# Reshaping a nanobody against YdeP

The target is YdeP, a putative HTH-type transcriptional regulator from the Terrabacteria group.

Target sequence: MHKGDYQCQEPSCPTEVTVDVIGGKWKALILTFLLPGPRRFGEISRFLPHASKRMLTLQLRELEEDGVIHREIYKEVPPKVEYSLTPFGETLKPILLLMADWGEKYVGKKLKQLKQVESRTF

Starting nanobody, numbered sequentially along the chain: QWQLVESGGGLVQAGGSLRLSCTASGFTVSDYHMGWYRQTAGNEREWVAFIFTDGETKYADSVKGRFTISRDNAKNTVYLQMNSLKPEDTAVYYCAALGEDDADEYHWGQGTPVTVSS

Folding the sequences together gives this model.
């Protein structure tokens, strides 16, 4: 996609909308963790040990409100609560995979830069 | 501070009735799945009755038809009405709260003992 073909206009830029839905430190990671299938809160919490339970709850509620994840309560005793991607949320899969691919390429580039700096004597 | 305080336990004759109360402070009972559990010496706690956040209830087979769980949101209290009590209902009864999102983490009360004499 060429620079001139890409447009961001008020009141909403489509890229900004996507960032508002999946942006921040936690939401893209949560969505990636849900790609294989439904997860319980404890599983998500263990995957993201630096997110407080309060922060994780807030993130999950926002993703639910945006229609990207589904929270299912199974009324057994004790109750089982699972989070999964909605059909619409599943459409984020190519985006999440490309984010990961770009991140890998970036790390590879940074490692090359660090090795070049280390091998040069000033 | 989060607290669950049970009351209403005691000694009762077989065939009698008791009403247990569980009053919450620091959170709203209607936001949580609430339940009553009981424990006899040497055994694990077993669930007795449960009320979900939407008000639906479930009962263990051993108490179905005799026990009723209810919720009074104005008093922030969950009740267990126990009728037709049997000696096998003798146990320590615990109130529990489980989060709507994190239903794997239990918040327990202190327990209230119930003894049903024959």

Every structure here is predicted, and every binding outcome is computed from those structures rather than measured.

## CDR2 and CDR3 at the interface

The first step pairs F50N in CDR2 with D102F in CDR3. The binder's F50 rests on target V77 and P79, while its D102 touches target F41 and forms a salt bridge with K53. Against the starting design, the pair is predicted to make a far poorer binder. No reliable bound arrangement emerges. Losing either the ring or the charge could be responsible, and the starting sequence remains the working design.

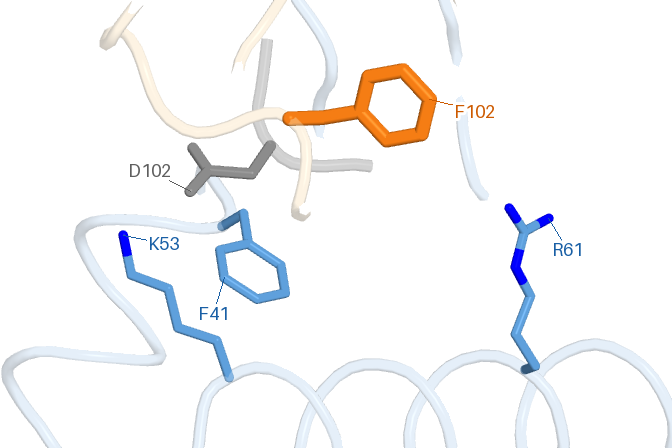
D102F laid onto the earlier pose near target F41, K53 and R61, with the old side chain gray, the new one orange and target residues blue. Dashes in these pictures mark polar contacts in a single prediction; the discussion ignores those that don't recur across predictions.

Next, K58E replaces a CDR2 lysine that hydrogen-bonds to the backbone of target K75 and leans on V77. The computed verdict is reduced binding, so the mutation is dropped. The pose is uncertain, but glutamate cannot donate lysine's hydrogen bond, which may contribute.

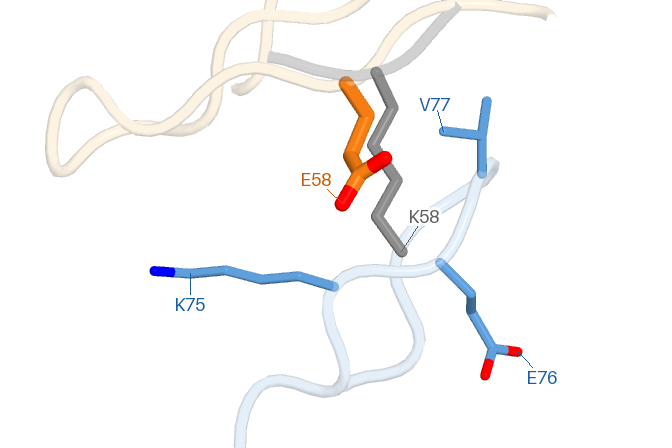
K58E beside target K75, E76 and V77.

F52W enlarges a ring lying against target K75 and P79. With it, D101I removes an aspartate that touches target F41, pairs with R61 and R71, and hydrogen-bonds to Y83. If you make both mutations, predicted binding goes down, and neither is kept. With no dependable pose, crowding at 52 and lost polar contacts at 101 are both plausible causes.

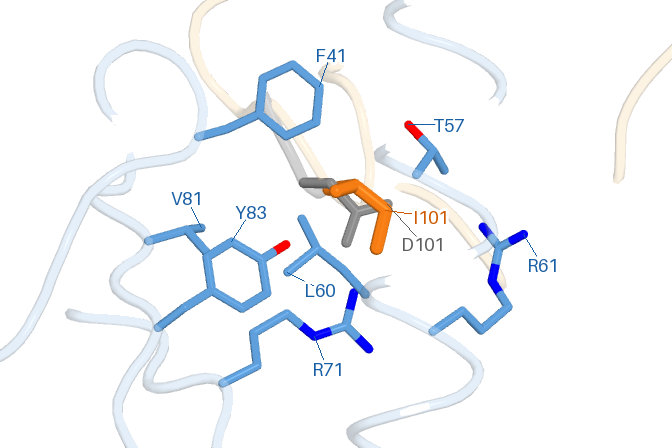
D101I among target F41, R61, R71 and Y83.

D54N, D101S, D104E and E105S alter acidic residues that form salt bridges to the target: D54 to K75, D101 to R61 and R71, D104 to R40, and E105 to K53. This variant's predicted affinity falls sharply, and it is discarded. Its placement is unclear, though shedding three negative charges probably suits this basic surface poorly.

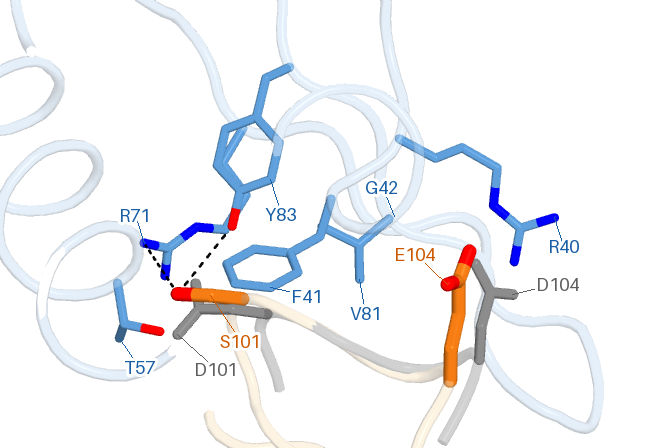
D101S and D104E with target R40, F41, R71 and Y83.

## Around the target's K75 to P79 loop

K58D changes the lysine that reaches target V77 and the K75 backbone, while A103I enlarges an alanine touching target P79. Together they are predicted to leave binding about the same, so the working design stands. D58 only grazes V77 and I103 still meets P79, while binder L98 loses P79 and binder D104 loses its bridge to R40. Isoleucine may offset the missing lysine, but this step cannot separate their effects.

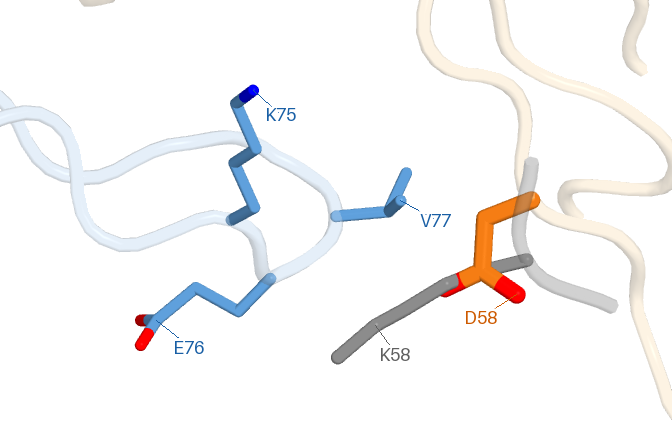
K58D near target K75, E76 and V77.

E56D shortens a glutamate that lies along target K75 and pairs with its charge; Y106V replaces a tyrosine that just brushes target P78. The modelled verdict is essentially unchanged binding, and the pair is set aside. D56 preserves both interactions with K75, which may explain the tolerance. V106 makes no lasting contact, and binder D102 loses its bridge to target K53.

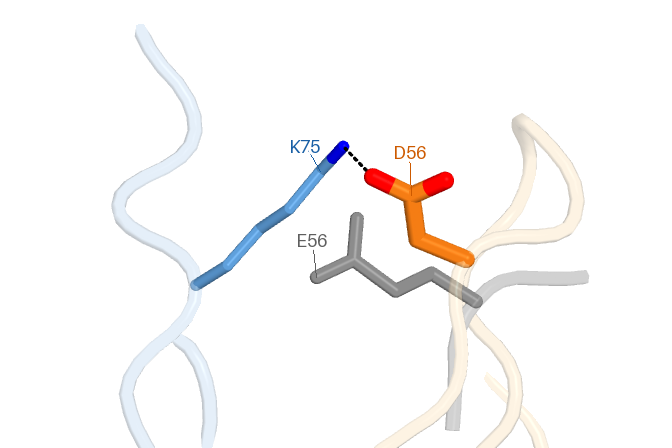
E56D next to target K75.

F52I and L98V trim two binder side chains that touch target P79, with F52 also meeting K75. Make these mutations and expected binding drops, so both are left behind. The complex cannot be placed with confidence, but smaller, branched side chains may cover the proline less well.

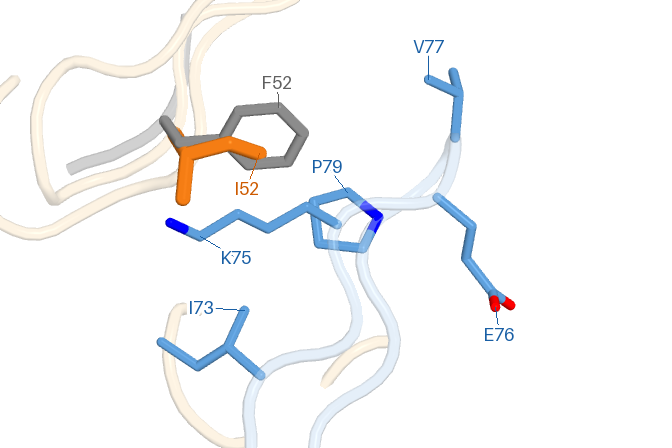
F52I with target I73, K75, V77 and P79.

E56R reverses the charge facing target K75, and D104P removes the acid paired with target R40. The variant's computed affinity decreases greatly, and the working design stays. There is no trustworthy pose to inspect. Arginine could repel K75, and proline could distort CDR3.

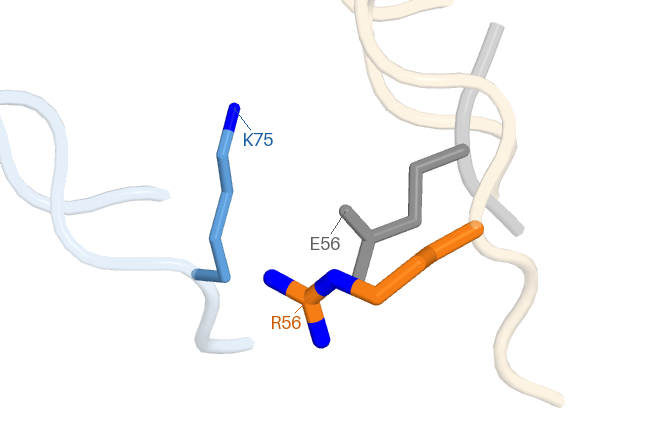
E56R beside target K75.

## CDR3 and the target's helices

D104Q, on its own, swaps the partner of target R40 for a neutral amide. Against the working design, it is predicted to bind about equally well and is not adopted. Q104 has no consistent target contact, and binder L98 slips off target P79. The R40 salt bridge therefore seems dispensable in this setting.

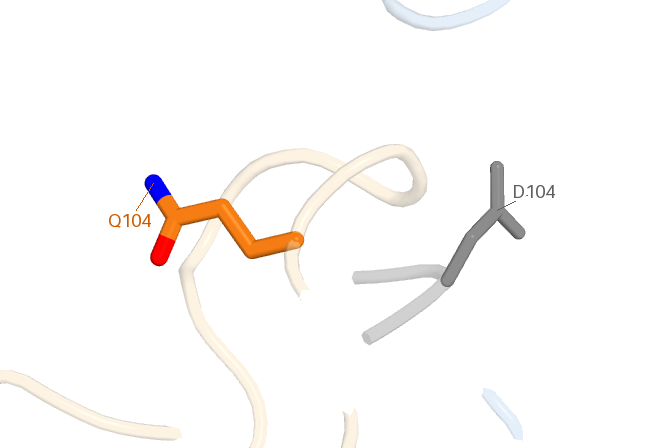
D104Q, with the old binder laid onto the new pose and no target residue near enough to draw.

D101W puts a large aromatic in place of the aspartate that contacts target F41, R61, R71 and Y83. The predicted verdict is improved binding, and D101W enters the working design. The tryptophan nestles against target T57, L60, R61, E64, R71 and Y83, and its backbone hydrogen-bonds to Y83. Binder A103 also shifts from target P79 to V81.

Burying a broad ring appears to outweigh the lost salt bridges. Arginine and glutamate have hydrocarbon stems, so a patch that looks charged can still offer plenty of nonpolar surface.

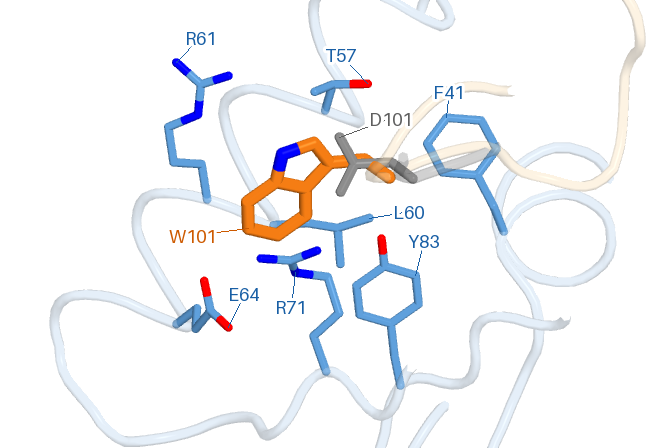
D101W among target T57, L60, R61, E64, R71 and Y83.

F50I removes the ring over target V77 and P79, while D102L replaces the aspartate at target F41 and K53. If you make this pair, modelled binding goes down steeply, and it is rejected. No convincing pose results. As in the first step, position 50 loses its ring just as 102 turns hydrophobic, so either change could be to blame.

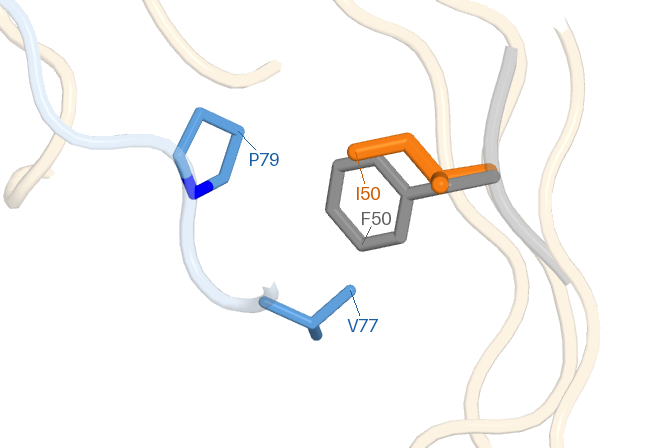
F50I near target V77 and P79.

## CDR1 alongside CDR3

H33F replaces a histidine lying against target I73 and P79, and M34F changes a neighbor with no stable target contact. This variant's predicted affinity increases, and both mutations carry forward. F33 holds the histidine's contacts and adds target V81, while F34 stays off the target. Binder D104 trades its R40 bridge for contact with target G42, and D102 loses its bridge to target K53. Phenylalanine plausibly suits the nonpolar patch better, although F34 could help indirectly.

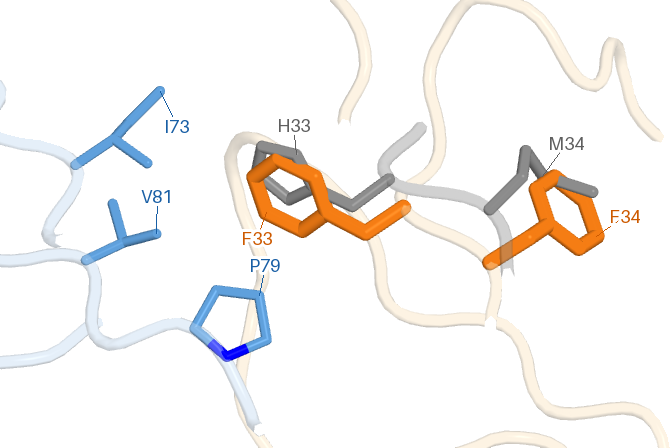
H33F and M34F with target I73, P79 and V81.

W101T shrinks the tryptophan that spans target T57, L60, R61, E64, R71 and Y83. It is predicted to leave a poorer binder, so W101 stays. Threonine touches T57, hydrogen-bonds to R71 and retains the backbone bond to Y83. Elsewhere, binder D104 gains a hydrogen bond to the target's G42 backbone, and E100 no longer lies against target R71. The added hydrogen bonds apparently cannot replace the ring's broad coverage.

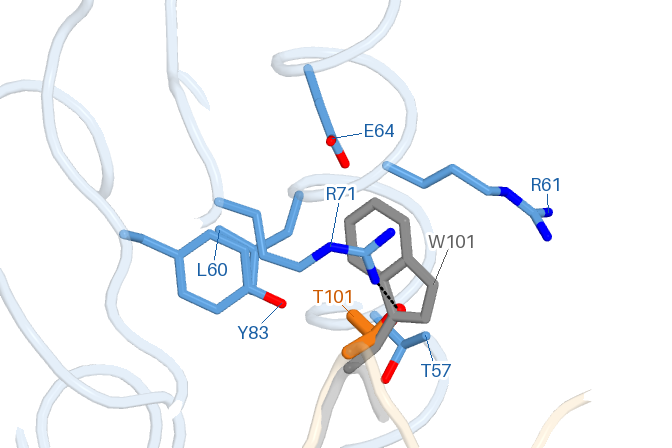
W101T among target T57, L60, R61, E64, R71 and Y83.

V29I alters a CDR1 residue with no regular target contact, and D102N neutralizes an aspartate that now touches only target F41. The computed verdict is better binding, and both join the working design. I29 remains out of contact and N102 still meets F41. Binder D31 gains a salt bridge to target R61, while D104 settles against target R40 and restores that bridge. The loops may have adjusted subtly, but neither mutation can claim the gain alone.

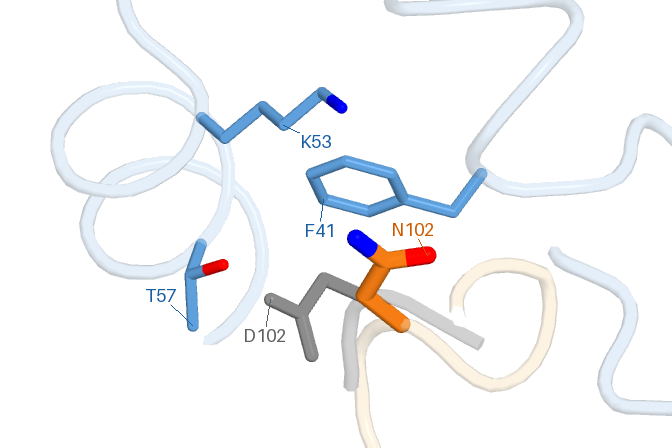
D102N near target F41, K53 and T57.

## CDR2 and the target loop

E56D, now by itself, shortens the acid paired with target K75. If you make it here, predicted binding stays roughly put, and the working design keeps E56. D56 maintains the salt bridge and also rests against the lysine, suggesting that either acid can reach it.

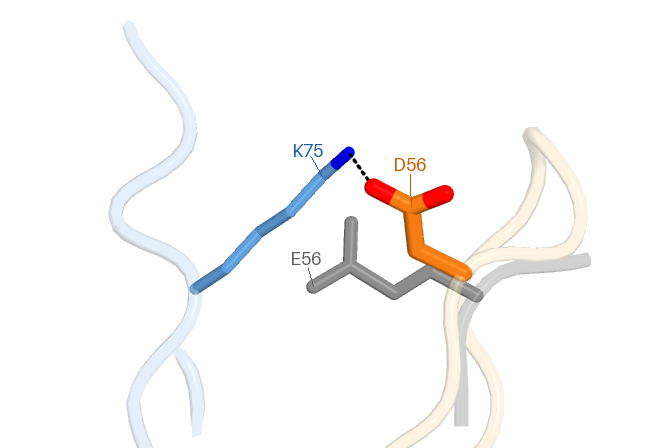
E56D with target K75.

Y32F, F50Y, E56D and Y106V come as one step. Binder Y32 has no persistent target contact, F50 covers target V77 and P79, E56 pairs with target K75, and Y106 now sits against target P78. The variant's expected affinity increases, and all four are kept.

Y50 extends its reach to P78, and D56 both touches K75 and pairs with it. Neither F32 nor V106 engages the target steadily. Since E56D was neutral earlier, alone and with Y106V, the wider coverage by Y50 is a tempting explanation, but Y32F or the combination may matter too.

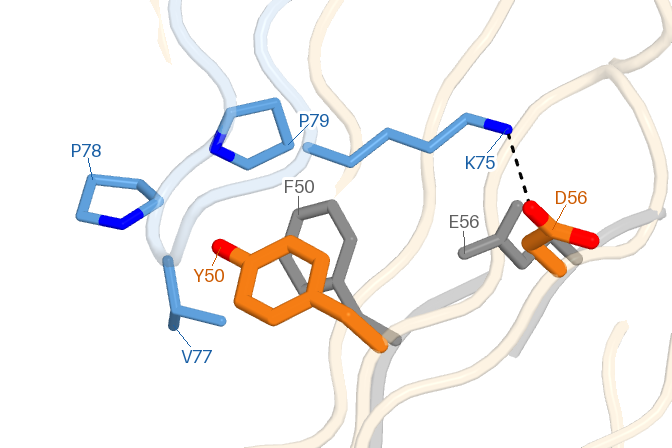
F50Y and E56D beside target K75, V77, P78 and P79.

## The whole interface

This working design is the best overall, predicted to bind far better than the start. It carries V29I, Y32F, H33F, M34F, F50Y, E56D, D101W, D102N and Y106V.

Final sequence: QWQLVESGGGLVQAGGSLRLSCTASGFTISDFFFGWYRQTAGNEREWVAYIFTDGDTKYADSVKGRFTISRDNAKNTVYLQMNSLKPEDTAVYYCAALGEWNADEVHWGQGTPVTVSS

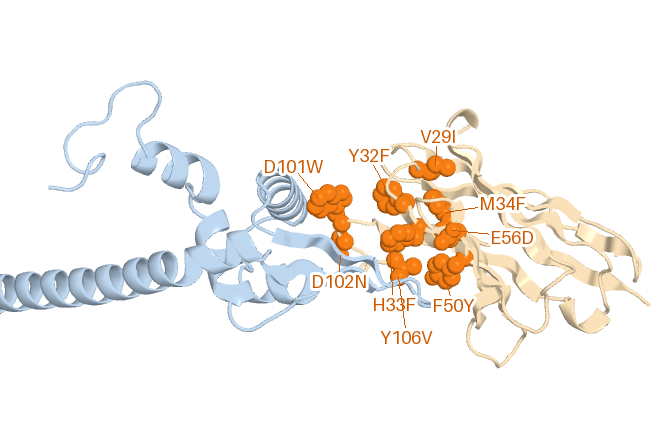
The whole final complex, with the target pale blue, the binder pale orange and side chains that differ from the start as orange spheres.

The predictions favor aromatic coverage of two target regions. Binder W101 lies across the helix from T57 to E64 and the neighboring R71 and Y83. Rings at binder positions 33, 47, 50 and 52 cover the stretch from I73 to V81, especially V77 and P79.

Around them, the favored design places acids at binder positions 54 and 56 for target K75, at 100 for R71 and at 105 for K53. The acid at 104, facing target R40, looks more negotiable. Binder K58 bonds to the target backbone, and a small polar residue at 102 sits by target F41.

The predictions argue against shrinking W101 or making K58E alone. They also disfavor variants that remove the rings at 50 or 52, put a large hydrophobic residue at 102, strip several acids, or combine arginine at 56 with proline at 104, though those warnings all come from mutations made together.